Exploring a minibinder against a head decoration protein

The target is a head decoration protein from Gammaproteobacteria, possibly a single domain of it, with this sequence: MEFTSKAALSHKNVIGSGKGAKVHQITAGAITDLDIGHVIVITKEGIQGRWDGLTIPTEDIDDGAGGTITVTAAYRLAIVTRKQFTGDASVTALVKGDYVRENVVLADDSALPAEAQFMLTLSDLWAEGEW

Its binding site combines strands, loops and a helical patch, with nonpolar residues lying among charged ones.

The binder has 72 residues and starts from this sequence: SPEDEIKILGLSIKGHSFAALVRLRGVILIVAYENPGIELTPEKVREILERNRPVIVEKAKEQAEFNRKILN

Modelled complex:
């Protein structure tokens, strides 16, 4: 007998085989309206938003001569595993492991192209059955 | 280690180890240099790595520490 059923909000599963999968809660910050299958970008400042499939975070570093140089910021991609509700302090996401490609979408709700799937491997995220 | 990842990146740029490069997360340079208008030949990538080695090493260390925090 279910008294409250947050699990009934979705049957979509983005975690593939589950072997070696790591799912963590990540502080939500200012980002809202995340849902199962959203790819998100995480930096030292927290969740930056949904990933467009191409752009990686950068930062400007003082070049020591009054200018700046732009370099890659430390980041990871992750895949949201539970719908984010108003007031949630954290977002639950797959940070390592196999994912079900058909259930994962980019920021414009499009499917993952091959190039985006390749970039996800840099964050230890592998399309189930592809590798 | 970050130093090993950078060394493997330099040795693997010849193209036959691209998948290994991705998995070792030594591709921060390649991702950071991603330029839609530039063809990234092995020679071009090697030139970029050599020119920017100190920054690449430092950023690889920062990325590794961030990975540990997230995967912890």
């Amino acid at each position: 007998m279910e008294f409250t059923s947050k699990a009934a909000l979705s049957h979509k599963n983005v975690i593939g085989s589950g072997k070696g999968a790591k799912v963590h809660q990540i502080t939500a910050g200012a980002i809202t309206d995340l849902d199962i299958g959203h790819v998100i970008v995480i930096t030292k400042e927290g969740i930056q938003g949904r990933w467009d499939g191409l752009t990686i975070p950068t930062e400007d570093i003082d070049d020591g001569a009054g200018g700046t140089i732009t370099v890659t910021a430390a980041y990871r991609l992750a895949i949201v595993t539970r719908k984010q509700f108003t007031g949630d302090a954290s977002v639950t996401a797959l940070v390592k492991g196999d994912y079900v490609r058909e259930n994962v979408v980019l920021a414009d709700d499009s499917a993952l192209p091959a190039e985006a799937q390749f970039m996800l491997t840099l964050s230890d995220l592998w399309a189930e059955g592809e590798w | 280690s970050p130093e090993d990842e950078i060394k493997i990146l330099g040795l693997s740029i010849k193209g036959h180890s691209f998948a290994a490069l991705v998995r070792l997360r030594g591709v921060i340079l390649i991702v950071a240099y991603e330029n839609p208008g530039i063809e990234l030949t092995p020679e071009k990538v090697r030139e970029i790595l050599e020119r920017n080695r100190p920054v690449i090493v430092e950023k690889a260390k920062e990325q590794a520490e961030f990975n540990r925090k997230i995967l912890n």

Target and binder are modelled together by computer, so every structure and outcome here is a prediction rather than a measurement.

What does L40M/K59R do to the starting design? Binder L40 sits in a loop with no lasting target contact, while helix residue K59 forms a salt bridge with target E59 and rests against target V71. Predicted binding is stronger, and this variant becomes the running best. M40 stays out of contact, whereas R59 keeps both interactions and adds a hydrogen bond to the backbone of target T72. That bond may help, but the binder also shifts, and neither replacement is tested alone.

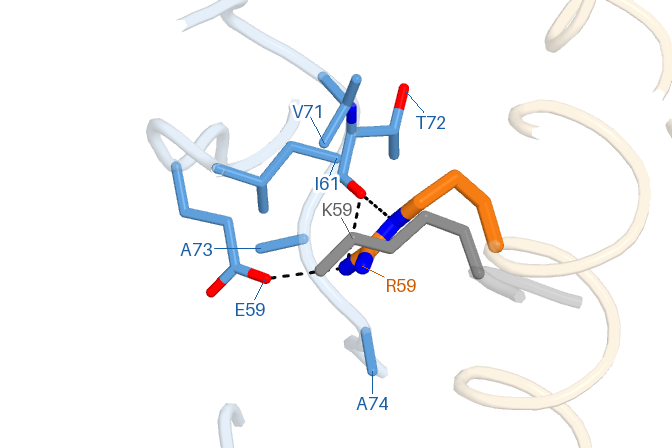
K59R near target E59, V71 and T72, with the old side chain gray, the new one orange and target residues blue. Only one of the repeated predictions is pictured each time, with dashes for its possible hydrogen bonds; the discussion ignores those that don't recur across predictions.

How does E34L/F66E fare? Binder E34, in the third strand, grazes target I69 and T70, while helix residue F66 nestles among target I42, T43, K44, A74, Y75 and R76. Predicted affinity is far lower, with no reliable placement of the binder. Burying a charge in place of a ring is a likely cost, although E34L may contribute.

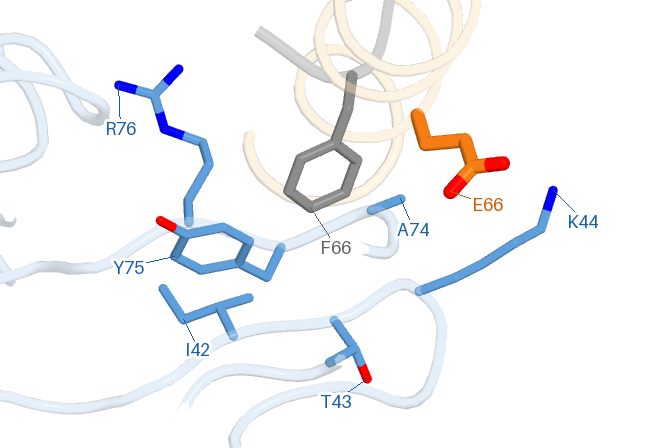
F66E among target I42, K44, Y75 and R76.

What about R59D/N72Q? Binder R59 pairs with target E59, and the terminal N72 brushes target K22 and H24. The modelled interface deteriorates sharply, leaving the binding arrangement uncertain. Aspartate would face a glutamate, so attraction probably gives way to repulsion, though the two replacements cannot be separated.

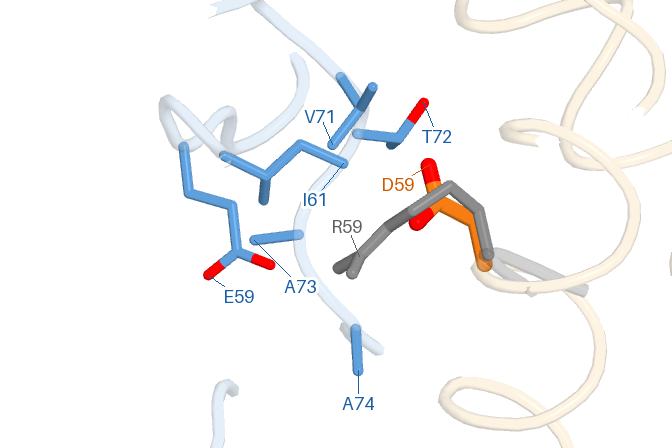
R59D near target E59, V71 and T72.

Does V22A/Y33D change the picture? In the binder's strands, V22 leans on target L122 and Y33 on target T70. Predicted binding is about the same, and the running best stays. The binder shifts, with A22 only skimming L122 and D33 making no stable contact. Neither original contact appears essential in this design.

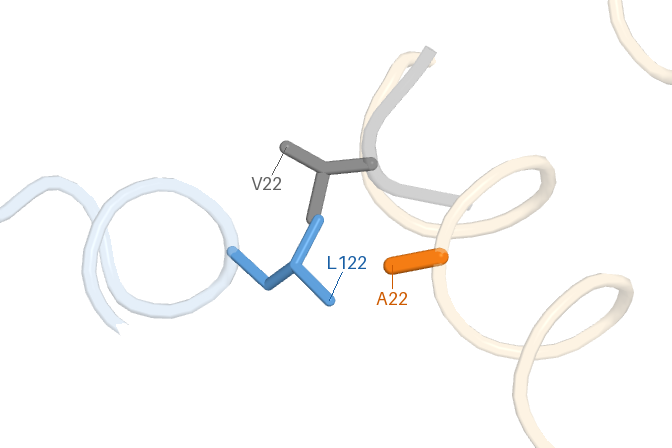
V22A beside target L122, with the earlier binder superimposed.

What happens when F66Y adds a hydroxyl to the binder ring lodged among target I42, Y75 and their neighbours? This replacement is predicted to weaken binding greatly, and no convincing complex emerges. The niche may lack room for the extra oxygen, or a hydrogen bond partner to compensate for taking it out of water.

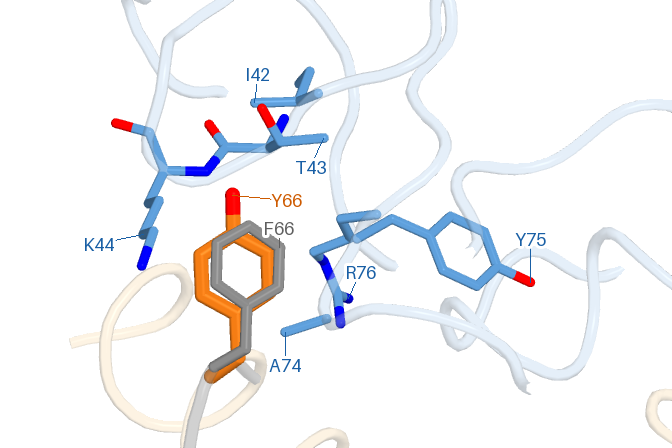
F66Y among target I42, K44, Y75 and R76.

And F66M/N72S, which replaces the same ring along with the binder residue that brushes target K22 and H24? Predicted affinity is much lower, and the binder's position is unresolved. Methionine is nonpolar but flexible and lacks a flat face. Shape may therefore matter as well as hydrophobicity, though N72S could share the blame.

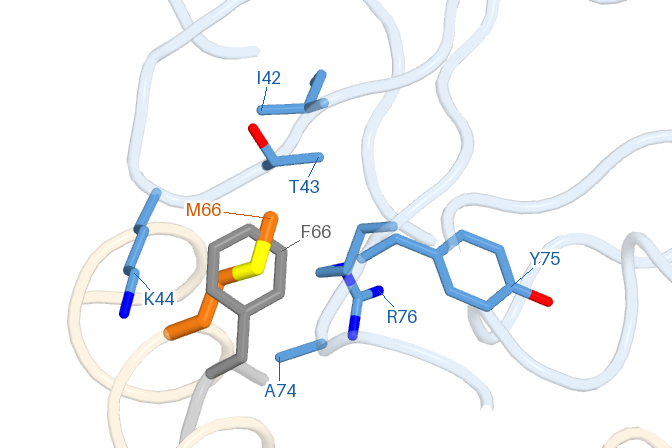
F66M among target I42, A74, Y75 and R76.

What follows from R59M/L71M? Binder R59 holds the salt bridge to target E59. L71, at the end of the binder's helix, lies against target K22, R76, V95 and K96, and its backbone hydrogen bonds to K22. Predicted binding is far weaker, without a dependable structure. Losing the charge pair, losing leucine's branched fit, or both could be responsible.

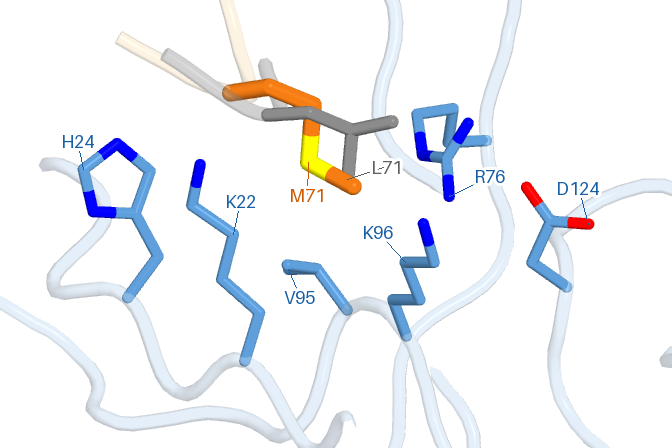
L71M near target K22, R76, V95 and K96.

How does the target respond to Q63V? Binder Q63 reaches from the helix across target A74 and hydrogen bonds to the backbone of target Y75. The modelled interface deteriorates, and the binder cannot be placed with confidence. Valine's side chain cannot make that bond and is less suited to a helix, either of which might explain the loss.

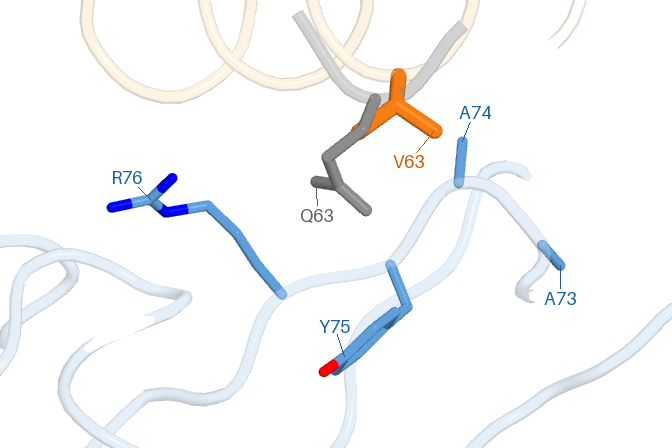
Q63V near target A74 and Y75.

What does I70N do, given that I70 in the binder's helix sits against target R76 and V95? Predicted affinity is far lower, and no trustworthy arrangement appears. A polar amide probably cannot match isoleucine's close fit against valine and the carbon stem of arginine.

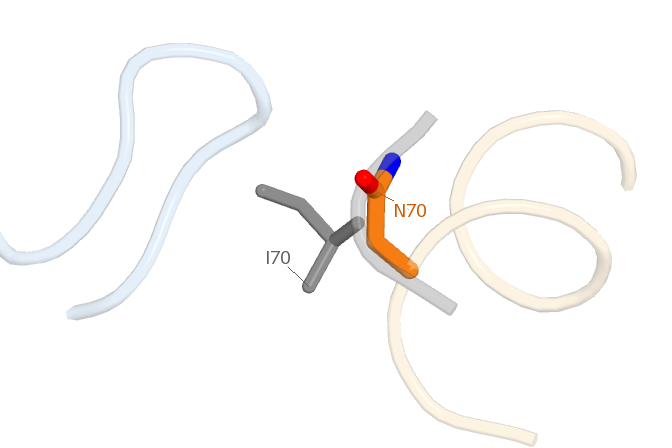
I70N, with the earlier binder superimposed.

Where does R59F/N67R lead? Binder R59 pairs with target E59, while helix residue N67 touches and hydrogen bonds to target R76. The combination is predicted to weaken binding severely, leaving no well-defined complex. Phenylalanine cannot form a salt bridge, and the new arginine may repel R76, so both are plausible causes.

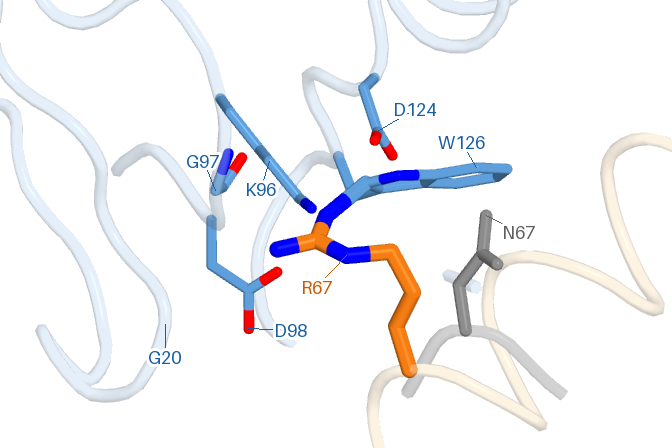
N67R with target K96, D98, D124 and W126, and the earlier binder superimposed.

What comes of V55I/R59K? Binder V55, in the helix, only just reaches target I61, while R59 contacts target E59, V71 and T72. The modelled interface improves, making this the running best. I55 now settles against I61. K59 keeps the salt bridge but not the other contacts, and the backbone of binder I30 gains a hydrogen bond to T72. Isoleucine's extra carbon may fill a gap, although its effect is not isolated, and lysine evidently suffices for the charge pair.

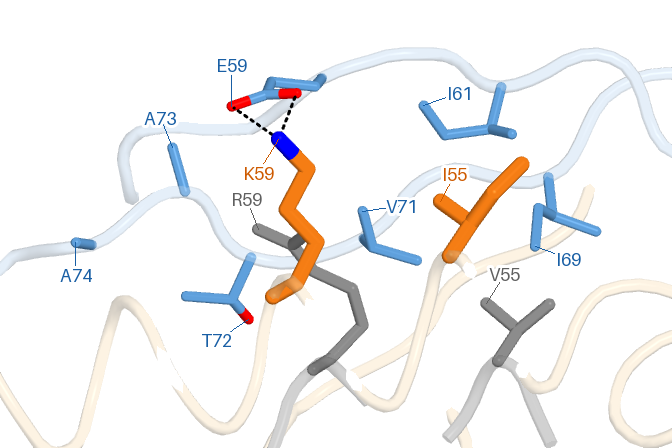
V55I and R59K near target E59, I61 and V71.

How does Y33N/I70E compare? Binder Y33 now rests on target I69, while I70 meets target R76 and V95 and bonds through its backbone to target H24. Predicted binding is much weaker, with the binder's placement in doubt. Glutamate could in principle pair with R76, but together with I70N this result suggests that isoleucine's fit matters more. Y33N may add to the loss.

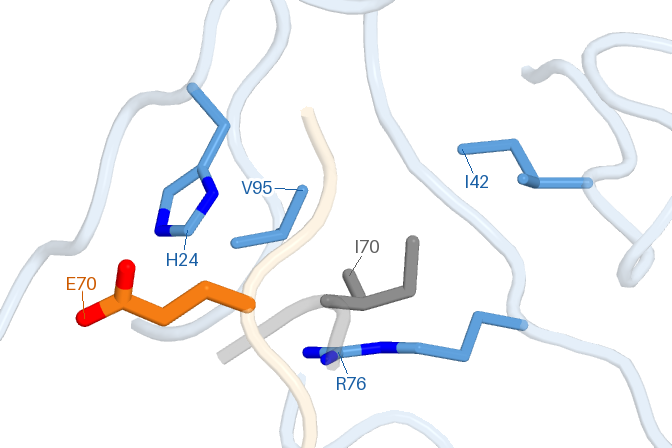
I70E near target H24, R76 and V95.

What is the effect of I56H/Q63F? In the binder's helix, I56 lightly touches target I69 and V71, and Q63 contacts target A74 and the Y75 backbone. Predicted affinity is far lower. H56 meets V71, and F63 spreads over target T72 through Y75 without the hydrogen bond. The binder shifts, gaining contacts with target F118, W126 and W131, but its I28 leaves target L122 and its I30 loses the backbone bonds to T72. The added packing seems not to repay the disrupted strand pairing.

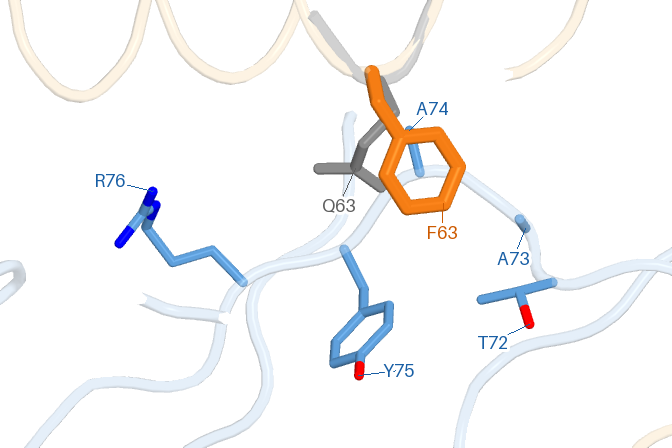
Q63F near target T72, A73, A74 and Y75.

What does I30L/Y33Q do in the binder's third strand? I30 touches target I56 and L122 and pairs its backbone with target T72, while Y33 lies on target I69. The modelled interface deteriorates greatly. In the shifted complex, L30 meets target V71 and Q33 has no steady partner. The backbone bonds to target T72 and T70 both disappear. Isoleucine's branching near the backbone favors strands and may support this pairing, but the loss of tyrosine could matter too.

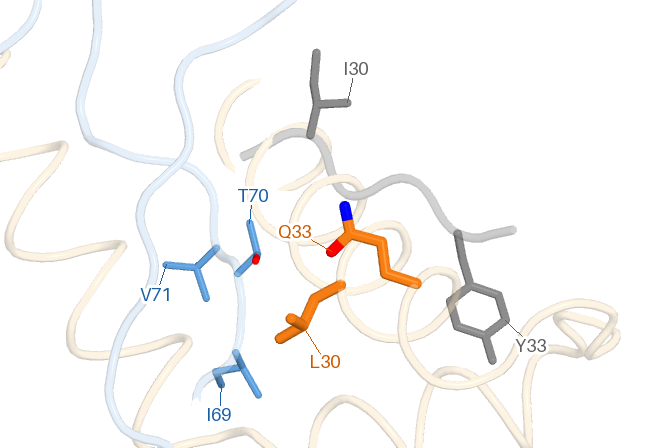
I30L and Y33Q with target I69, T70 and V71, and the earlier binder superimposed.

How does I30R/I70L turn out? Binder I30 pairs with target T72 and touches target I56 and L122, while binder I70 lies against target R76 and V95. This variant is predicted to weaken binding greatly, and the complex has no reliable arrangement. Arginine brings a long, charged chain to a nonpolar contact, and leucine branches differently from isoleucine, so either might spoil the fit.

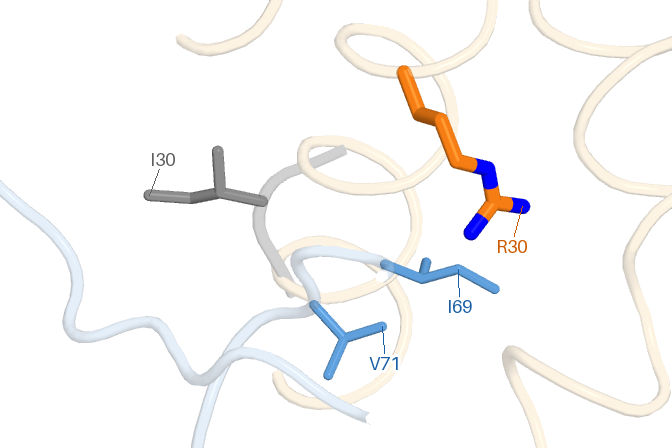
I30R with target I69 and V71, and the earlier binder superimposed.

What about S12F, at a serine in the binder's first strand that grazes target L54? Predicted binding is weaker. F12 finds no lasting contact and the binder moves, so its I30 loses both backbone pairing with target T72 and contact with target L122, and its V31 leaves target V71. The bulky ring may disturb how the sheet sits.

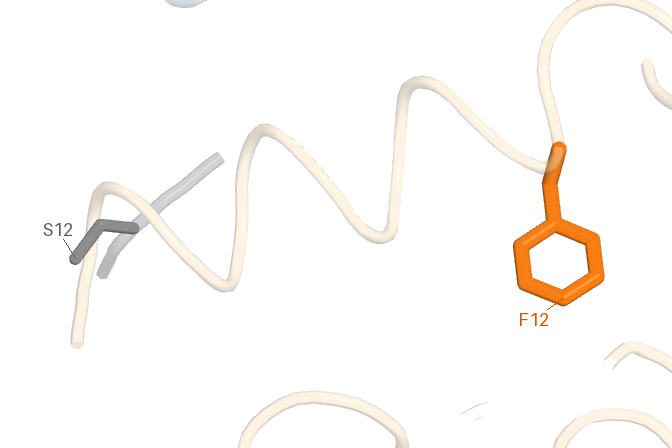
S12F, with the earlier binder superimposed.

What does I30P/T41S bring? Binder I30 bonds through its backbone to target T72, while T41 sits in a binder loop without a regular target partner. Predicted affinity is lower. Neither new residue holds a contact, and although binder K59 reaches target I61 in the shifted complex, the strand loses its bonds to target T70 and T72. Proline has no backbone amide hydrogen to donate and fits strands poorly, making it the likelier cause.

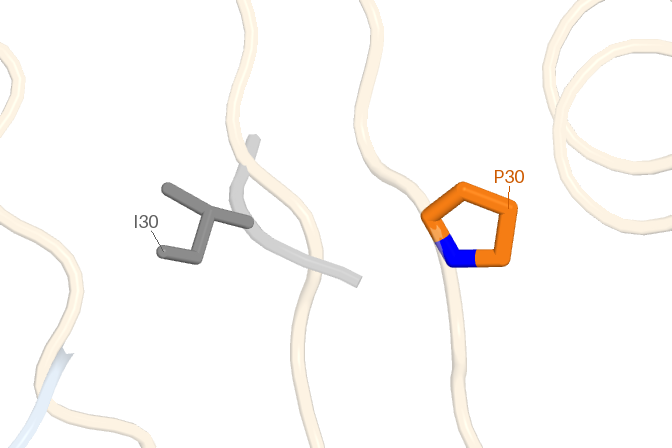
I30P, with the earlier binder superimposed.

What happens with A32R, at a third-strand binder alanine whose backbone pairs with target T70? Predicted binding is far stronger, and the variant becomes the running best. R32 keeps the backbone bond without adding a steady side-chain contact. Nearby, binder L29 gains contact with target T72, and binder Y33 with target D63 and G67. Binder E62 is no longer close to the like charge of target E59, while binder I30 leaves target I56 and L122. The benefit may come from this readjustment, since arginine's own contacts do not explain it.

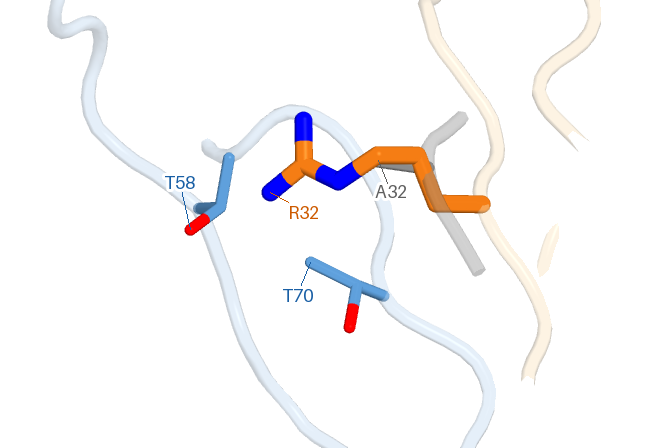
A32R near target T58 and T70.

The overall best design carries A32R/L40M/V55I, with position 59 back at lysine. Its predicted binding is far stronger than that of the starting design, and its interface is modelled with confidence. Its sequence is: SPEDEIKILGLSIKGHSFAALVRLRGVILIVRYENPGIEMTPEKVREILERNRPIIVEKAKEQAEFNRKILN

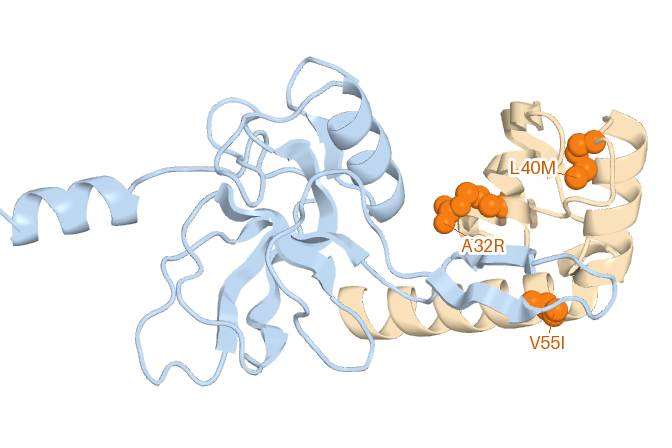
The whole final complex, with the target pale blue, the binder pale orange and the side chains that differ from the start as orange spheres.

What, then, does this target want from a binder? The predictions favor a strand and a helix working together. The backbones of binder residues 30, 32 and 34 pair with target T72, T70 and T68. Along this strand they favor isoleucine at 30 and arginine at 32, the only replacement that improves predicted binding when tested alone. Nonpolar binder L21, I28 and I30 cover target F118, L122 and M119.

On the binder's helix, the predictions favor phenylalanine at 66 in the niche around target I42 and Y75, with isoleucine at 70 and probably leucine at 71 against target R76 and V95. They also favor lysine or arginine at 59 opposite target E59, and glutamine at 63 to bond with the backbone of target Y75. Isoleucine at 55 against target I61 and asparagine at 67 beside target R76 look suitable, though both are tested only in paired replacements.

The changes to avoid, according to the models, are polar or charged side chains at binder positions 66 and 70, loss of the positive charge at 59 or the hydrogen bond at 63, and anything that pulls the paired strands apart. Even a close chemical relative can fit poorly, as F66Y suggests.